Minibinder design against a YjfI family protein from Comamonas

The target was a YjfI family protein from Comamonas, or possibly one domain of it.

Target sequence: MESSKHHYRSIQALAEELGASALAREGKLQIELLEGAETSVLVTLSDFGDLPVHLALSGEQLVVEAFLWPANQVRDGAGLNAQILRLQKLFPFTTMALEPLARGGEGYVMFAAMRANSSTDDILAEILILADSVIQATEALAPYLTLAQV

Starting binder sequence: SKSVLDKIKEYLETKDEDIREEILENIKDYLEEKGQEDLYDEVIEALDNPKYLEAVEDYIYYRNNKFGPINEEESDKISLRKLIYMVKYIANR

Computed backbone of the complex, before any changes:
Amino acid sequence: MESSKHHYRSIQALAEELGASALAREGKLQIELLEGAETSVLVTLSDFGDLPVHLALSGEQLVVEAFLWPANQVRDGAGLNAQILRLQKLFPFTTMALEPLARGGEGYVMFAAMRANSSTDDILAEILILADSVIQATEALAPYLTLAQV
Amino acid sequence: SKSVLDKIKEYLETKDEDIREEILENIKDYLEEKGQEDLYDEVIEALDNPKYLEAVEDYIYYRNNKFGPINEEESDKISLRKLIYMVKYIANR
Repeated sequence: MESSKHHYRSIQALAEELGASALAREGKLQIELLEGAETSVLVTLSDFGDLPVHLALSGEQLVVEAFLWPANQVRDGAGLNAQILRLQKLFPFTTMALEPLARGGEGYVMFAAMRANSSTDDILAEILILADSVIQATEALAPYLTLAQV
Repeated sequence: SKSVLDKIKEYLETKDEDIREEILENIKDYLEEKGQEDLYDEVIEALDNPKYLEAVEDYIYYRNNKFGPINEEESDKISLRKLIYMVKYIANR
């Protein structure tokens, strides 16, 4: 018997599956294909302030990723990085990392990687876990952010 | 016509208030389409701090560098969306 975990779907098929979900039909997730050099999926989470979450296939892996903030808006980068490492176990399903930006700087991201043939339900759960983790990490790390009020 | 992202880049270099007003009109149109006009005053206040628009520019660079460039319409849409997220979840936290 064929199972969905054995067959790799395209990024277009994934967008279609996510768009058919109950959450998408309720308007809690907006699913879009972003056409470019490589096609990716944008998931916008209305219950999380329209947080954008990017999905891309990379070989046998699906990457689920959100941009947090640029490093130039952090008031103590070394302190923040140490605190991220101390808090690592509180966010066991996601990873914070640095990515290159224009102007030679870096930006903070939060991501998860999972098998490309994961079920749609597992992918939806990971998207929601990532979104919740982004909000929780932002609140916990707000003292390091120059954009946060007080 | 000039894209929202190009307006953001130009405003950050010049601080030209006419460009800021053009960005605000794009935001106003976006908020009207989404039925979120109640956020307009918060967005106006946020744009007094140029770091919000800097973060939008950095977000778009990150996204394009990681996942490949996208067309201008999609870029503008996600730029406005990212700004609104920051206003909702960073400015008020």

All structures and binding outcomes here were computed predictions, not measurements.

The first candidate changed binder lysine 51 to tyrosine and tyrosine 61 to isoleucine, which left the predicted hold on the target far looser than in the starting design. Both positions lay in the binder's fourth helix. Lys51 had touched target Leu147 and made a backbone hydrogen bond to Gln73, while Tyr61 had rested against target Leu101 and Ala102. The variant could not be placed reliably on the target, and neither change could be blamed individually.

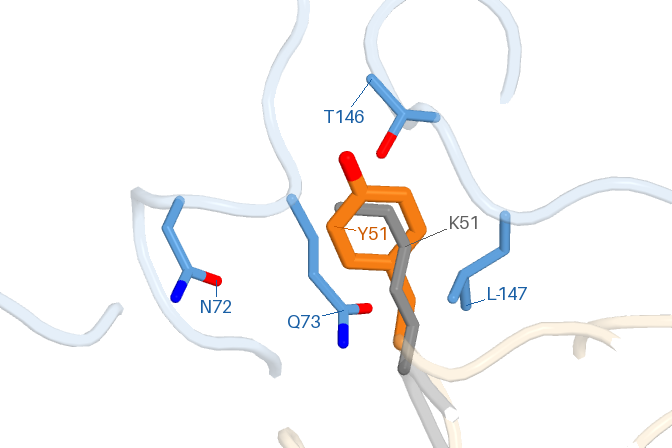
Lysine 51 to tyrosine near target Gln73, Thr146 and Leu147, with the old side chain gray, the new one orange and target residues blue. Dashes in these pictures mark polar contacts in a single prediction; the description keeps to bonds found in a majority of the models.

With binder alanine 55 to glutamate and tyrosine 62 to arginine, predicted binding got worse. Glu55 touched target Pro70, as the alanine had. Tyr62 had hydrogen-bonded to target Glu65 and lain against Phe67, Glu99 and Val109. Arg62 kept Phe67 but otherwise turned to Leu101, Gly107 and the backbone of Leu68 and Tyr108, forming no salt bridge with either glutamate. An aromatic ring may have suited this patch better, though Glu55 could have shared the blame.

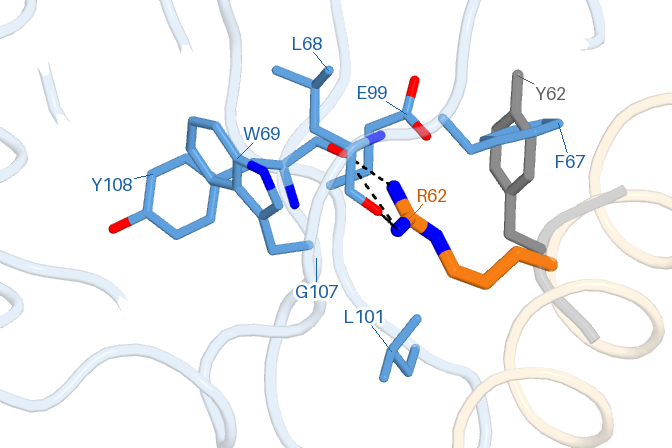
Tyrosine 62 to arginine, with target Phe67, Leu68, Glu99, Leu101 and Tyr108.

Changing binder lysine 66 to glutamine and lysine 88 to alanine badly hurt modelled binding. Lys66, in the fourth helix, had formed salt bridges with target Glu65 and Glu99, and Lys88, in the fifth, with target Asp50. No dependable complex emerged. Removing positive charge opposite these acids was a plausible cause, but the two losses could not be separated.

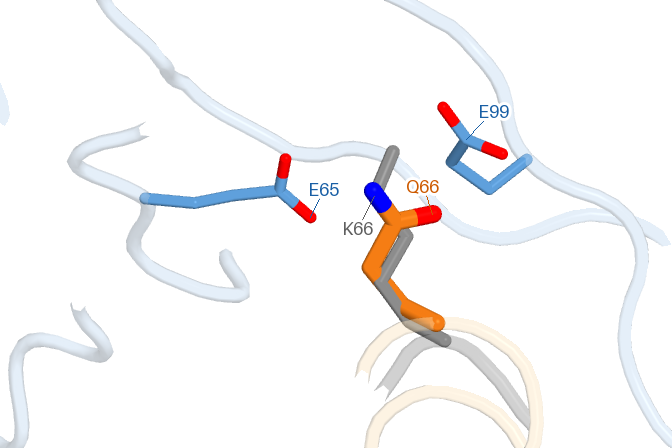
Lysine 66 to glutamine beside target Glu65 and Glu99.

Binder tyrosine 89 to leucine made the design no more or less sticky in the prediction, and was not kept. The tyrosine, in the fifth helix, had hydrogen-bonded to the backbone of target Asp47 and touched Phe48, Gly49 and Ile135. Leucine met target Thr138 instead, and binder Tyr85 also lost touch with Ile135. The tyrosine's particular contacts therefore appeared dispensable.

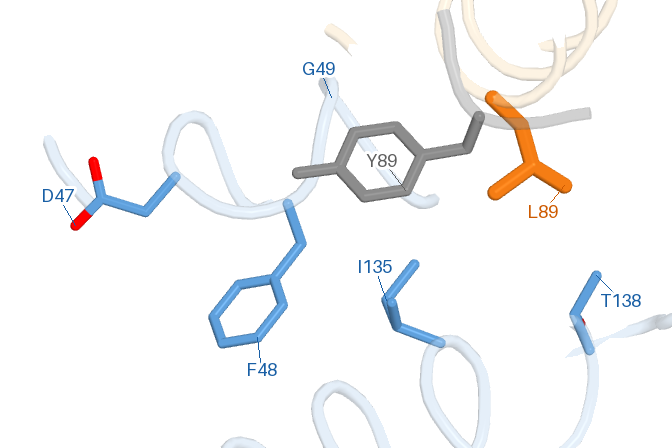
Tyrosine 89 to leucine, with target Asp47, Phe48, Gly49, Ile135 and Thr138.

Binder lysine 66 to leucine seemed to hurt predicted binding severely. Leucine could not replace the salt bridges to target Glu65 and Glu99, and the model found no convincing way to dock the binder. Because this change came alone, it showed that altering position 66 was enough to undo the predicted complex, probably by leaving the acids facing a nonpolar group.

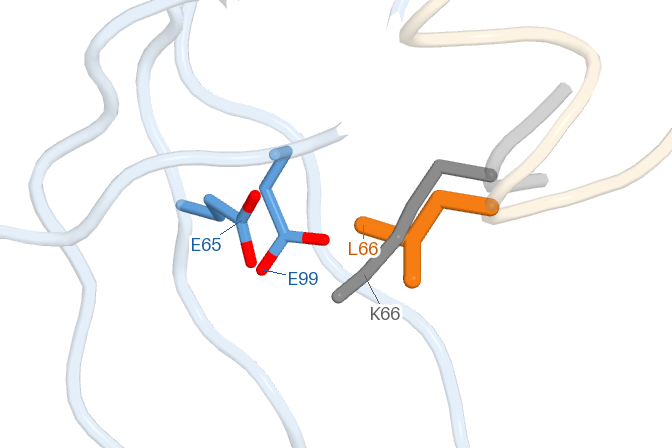
Lysine 66 to leucine beside target Glu65 and Glu99.

In silico, the affinity of the candidate with binder glutamate 57 to glutamine and lysine 66 to methionine fell far below that of the best design so far. Its placement on the target was uncertain. Glu57, in the fourth helix, had paired with target Arg103, so both changes removed salt bridges. Methionine is long and flexible like lysine but uncharged, which may have sufficed to explain the drop.

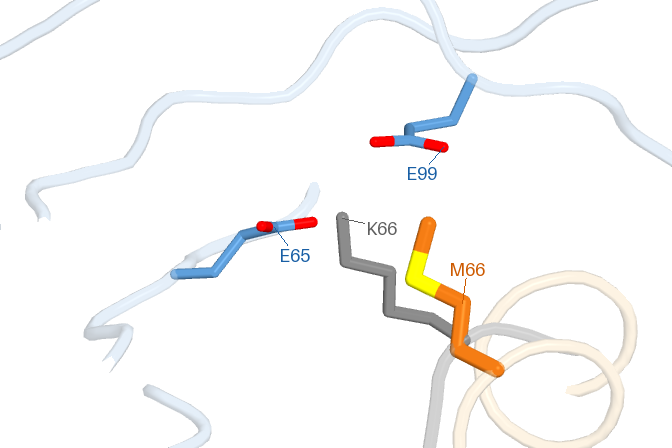
Lysine 66 to methionine, laid onto the earlier design's pose beside target Glu65 and Glu99.

Binder lysine 66 to serine, together with glutamate 74 to asparagine, left the modelled grip much looser. Glu74, in the fifth helix, had touched target Leu34 and hydrogen-bonded to the backbone of Glu35. Serine, although polar, had neither the reach nor the charge of lysine for target Glu65 and Glu99. With no trustworthy complex to inspect, the part played by Asn74 remained unknown.

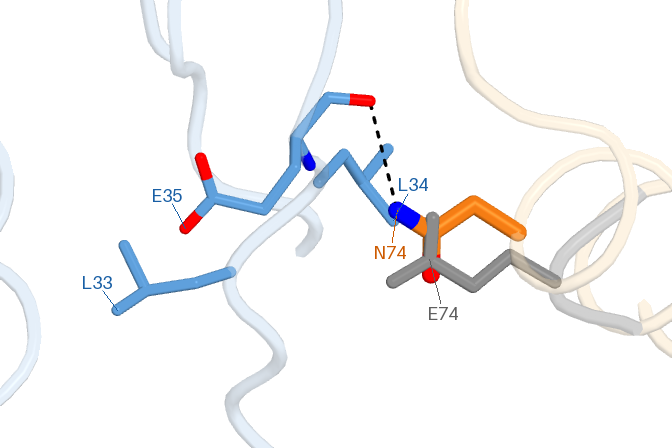
Glutamate 74 to asparagine near target Leu33, Leu34 and Glu35.

When binder glycine 68 went to alanine and tyrosine 89 to phenylalanine, predicted binding got far worse, and no well-defined complex formed. Gly68, in the loop after the fourth helix, had only grazed target Ala37. Phenylalanine lacked the hydroxyl for bonding to target Asp47, but leucine had lost that bond without harm. The contacts thus explained little. The loop may have needed glycine's backbone freedom, though that change was never tested alone.

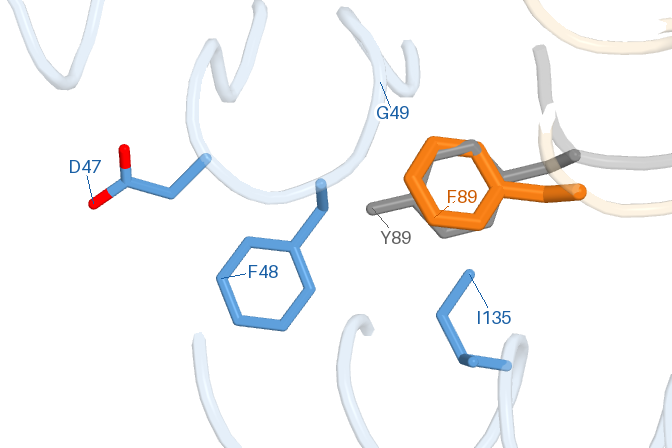
Tyrosine 89 to phenylalanine, with target Asp47, Phe48, Gly49 and Ile135.

Binder arginine 63 to tryptophan hurt computed binding. The arginine, in the fourth helix, had hydrogen-bonded to target Ser40 and leaned on His54. Tryptophan kept His54 and reached Leu42 and Pro52, but gave up Ser40. Elsewhere, binder Tyr30 and Lys34 gained bonds to target Asp50, while binder Lys51, Ala55 and Glu57 lost their links to target Gln73, Pro70 and Arg103, respectively. The bulky ring may have shifted the helix, costing more than it added.

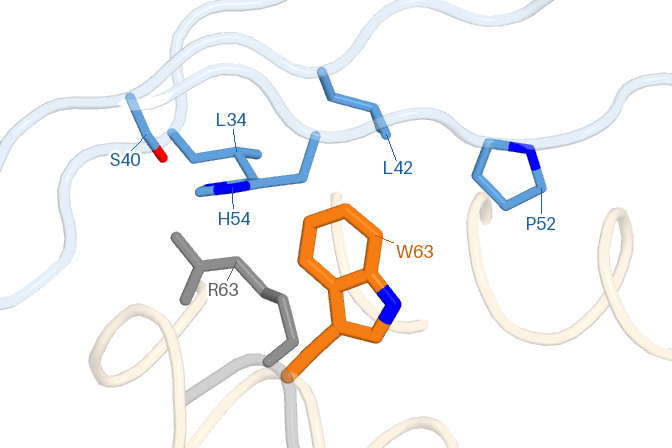
Arginine 63 to tryptophan, with target Ser40, Leu42, Pro52 and His54.

Binder arginine 81 to lysine made the design stickier in the prediction, and this candidate became the best design so far. From the fifth helix, lysine kept arginine's salt bridge to target Glu32 and hydrogen bond to Thr44, and also settled against Thr44. The slimmer cation perhaps fitted these strands more closely. Binder Ile90 gained contact with target Ala148, while binder Glu57 and Asp58 lost their salt bridges to target Arg103, which suggested that those were not essential.

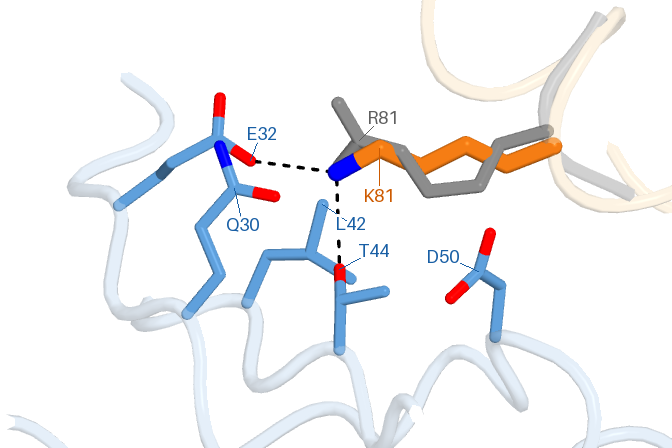
Arginine 81 to lysine, with target Glu32, Leu42 and Thr44.

Changing binder lysine 81 to tyrosine seemed to hurt modelled binding greatly, and the lysine stayed. The variant had no reliable docked position. Tyrosine could not form the salt bridge to target Glu32 that both arginine and lysine had made, and its rigid ring may have fitted poorly beside Thr44.

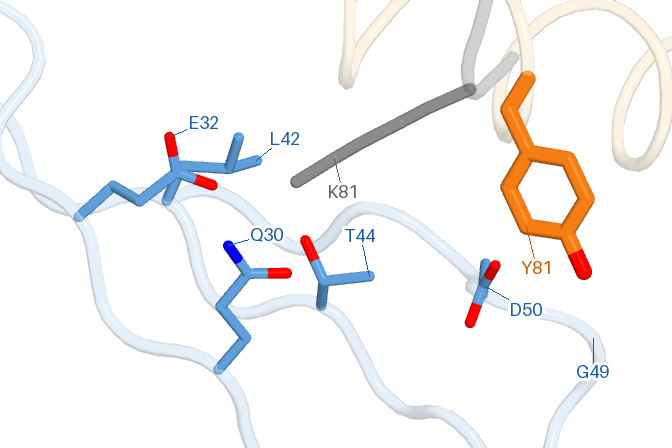
Lysine 81 to tyrosine, laid onto the earlier design's pose near target Glu32, Leu42 and Thr44.

In silico, affinity improved with binder lysine 51 to glutamate and aspartate 58 to tyrosine, and both changes were carried forward alongside Lys81. Glu51 retained the backbone hydrogen bond to target Gln73, lay against Gln73 and Leu147, and added a hydrogen bond to Thr146. Tyr58, in the fourth helix, kept aspartate's contacts with target Pro70 and Leu101 and reached Asn72, hydrogen-bonding to it. A ring with a polar tip plausibly suited this mixed surface, but neither change could be credited alone. Nearby, binder Glu54 bonded to target Gln73, and binder Tyr61 moved from target Leu101 and Ala102 to Arg103.

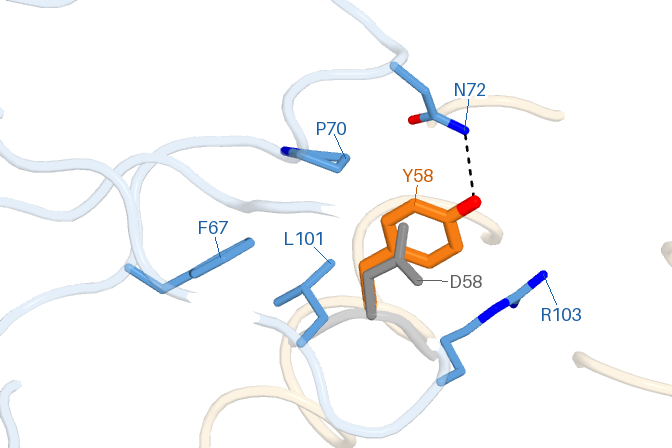
Aspartate 58 to tyrosine, with target Phe67, Pro70, Asn72 and Leu101.

Binder tyrosine 52 to valine and tyrosine 59 to leucine left the predicted hold far looser than in the best design so far. In the fourth helix, Tyr52 had rested on target Leu147 and hydrogen-bonded to its backbone. Tyr59 had covered target Pro52, His54 and Phe67 and hydrogen-bonded to His54. The smaller replacements offered neither rings nor hydroxyls, which may be why no credible complex appeared, although either could have been responsible.

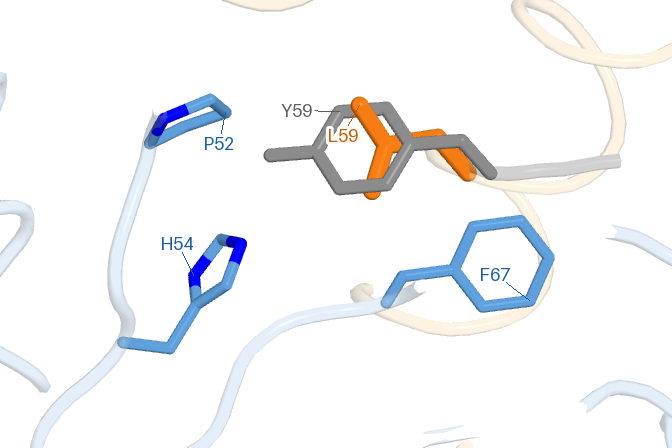
Tyrosine 59 to leucine, with target Pro52, His54 and Phe67.

When binder tyrosine 89 to leucine was tried on the updated design, predicted binding stayed about where it was, and the tyrosine was retained. Leucine gave up target Asp47, Phe48 and Gly49, but this time kept Ile135 while reaching Thr138. Binder Lys88 regained a salt bridge to target Asp50, and binder Tyr52 lost its hydrogen bond to target Leu147, among other shifts. The gains and losses apparently balanced.

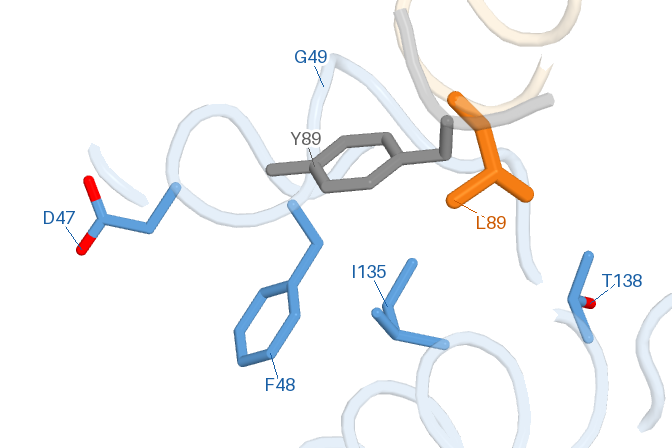
Tyrosine 89 to leucine in the updated design, with target Asp47, Phe48, Ile135 and Thr138.

Binder tyrosine 62 to tryptophan helped computed binding and gave a new best design so far. Tryptophan kept tyrosine's contacts with target Glu65, Phe67 and Val109, extended to His54 and Leu101, and hydrogen-bonded to Glu99 instead of Glu65. Binder Ala55 lost touch with target Pro70. The larger ring probably covered this partly nonpolar patch more fully while still offering a donor to an acid, a reading that also fitted the earlier setback with arginine.

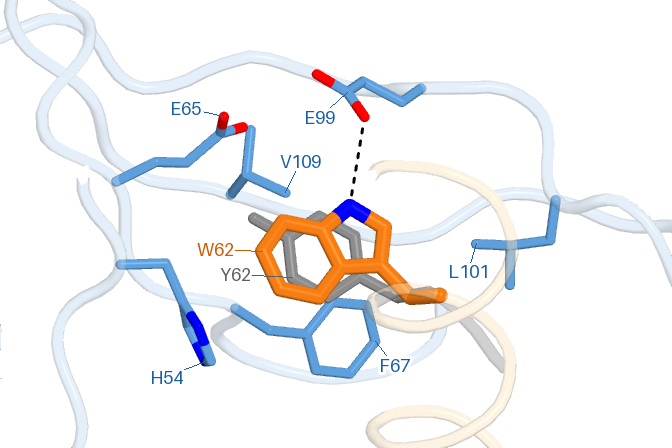
Tyrosine 62 to tryptophan, with target His54, Glu65, Phe67, Glu99, Leu101 and Val109.

Binder arginine 63 to aspartate, with lysine 66 to leucine, made the design much less sticky in the prediction. Arg63 had been touching target His54, and Lys66 still bridged target Glu65 and Glu99. The model could not settle on a complex. Aspartate put a negative charge near an already acidic patch, but Leu66 had been highly damaging by itself, so the effect of Asp63 could not be judged.

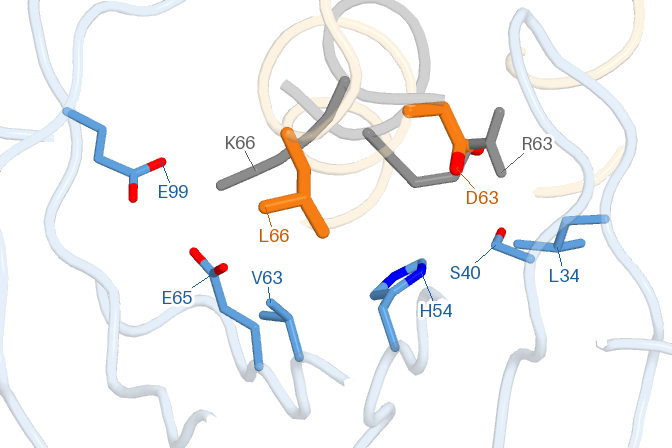
Lysine 66 to leucine and arginine 63 to aspartate, with target Ser40, His54, Glu65 and Glu99.

Binder lysine 9 to arginine seemed to do nothing to predicted binding, and was not adopted. The position lay in the first helix, where neither side chain made lasting contact with the target, so little effect was to be expected from swapping one cation for another.

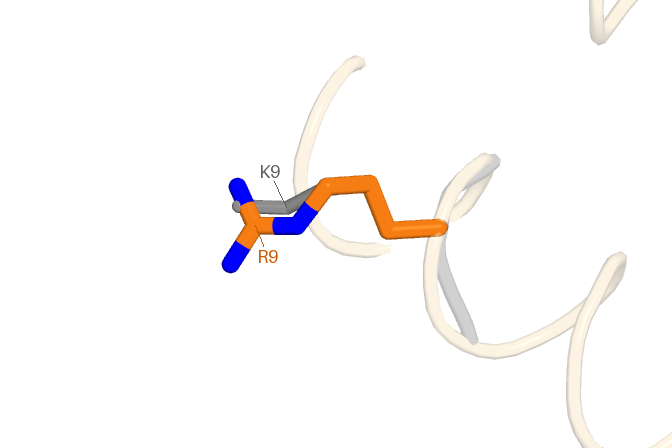
Lysine 9 to arginine, with no target residue close enough to be drawn.

The best design overall combined lysine 51 to glutamate, aspartate 58 to tyrosine, tyrosine 62 to tryptophan and arginine 81 to lysine. It was predicted to bind far better than the starting design, with a confidently modelled interface.

Final binder sequence: SKSVLDKIKEYLETKDEDIREEILENIKDYLEEKGQEDLYDEVIEALDNPEYLEAVEYYIYWRNNKFGPINEEESDKISLKKLIYMVKYIANR

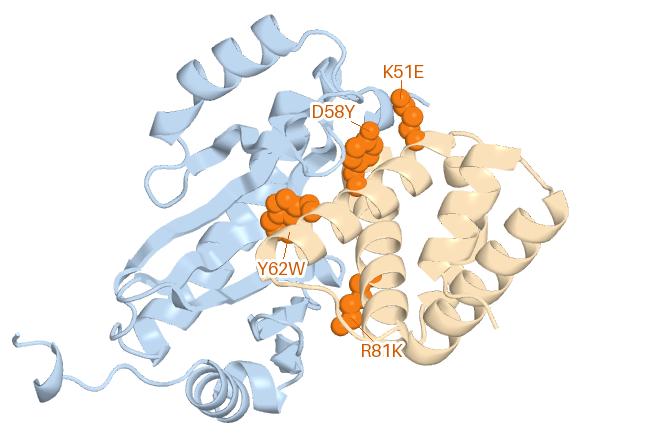
The whole final complex, with the target pale blue, the binder pale orange and the side chains that differ from the start as orange spheres.

Overall, the predictions favored a binder whose fourth and fifth helices brought aromatic rings and well-placed positive charges to the target's strands. They favored lysine at binder position 66, opposite target Glu65 and Glu99, since every candidate lacking it fared far worse. At binder position 81, opposite target Glu32 and Thr44, they favored a cation, with lysine ahead of arginine. At binder position 62 they preferred tryptophan, spread across target His54, Phe67, Leu101 and Val109.

The predictions also favored binder Glu51 and Tyr58, near target Thr146 and Asn72 respectively, and keeping binder Tyr52 and Tyr59, though each of these was supported only as a pair. Binder position 89 accepted either tyrosine or leucine, and the salt bridges to target Arg103 appeared expendable. The changes to avoid were uncharged residues at binder position 66, tyrosine at 81 and tryptophan at 63. Arginine at 62, alanine at 68, and tyrosine at 51 with isoleucine at 61 were also suspect, but appeared only in candidates with more than one change.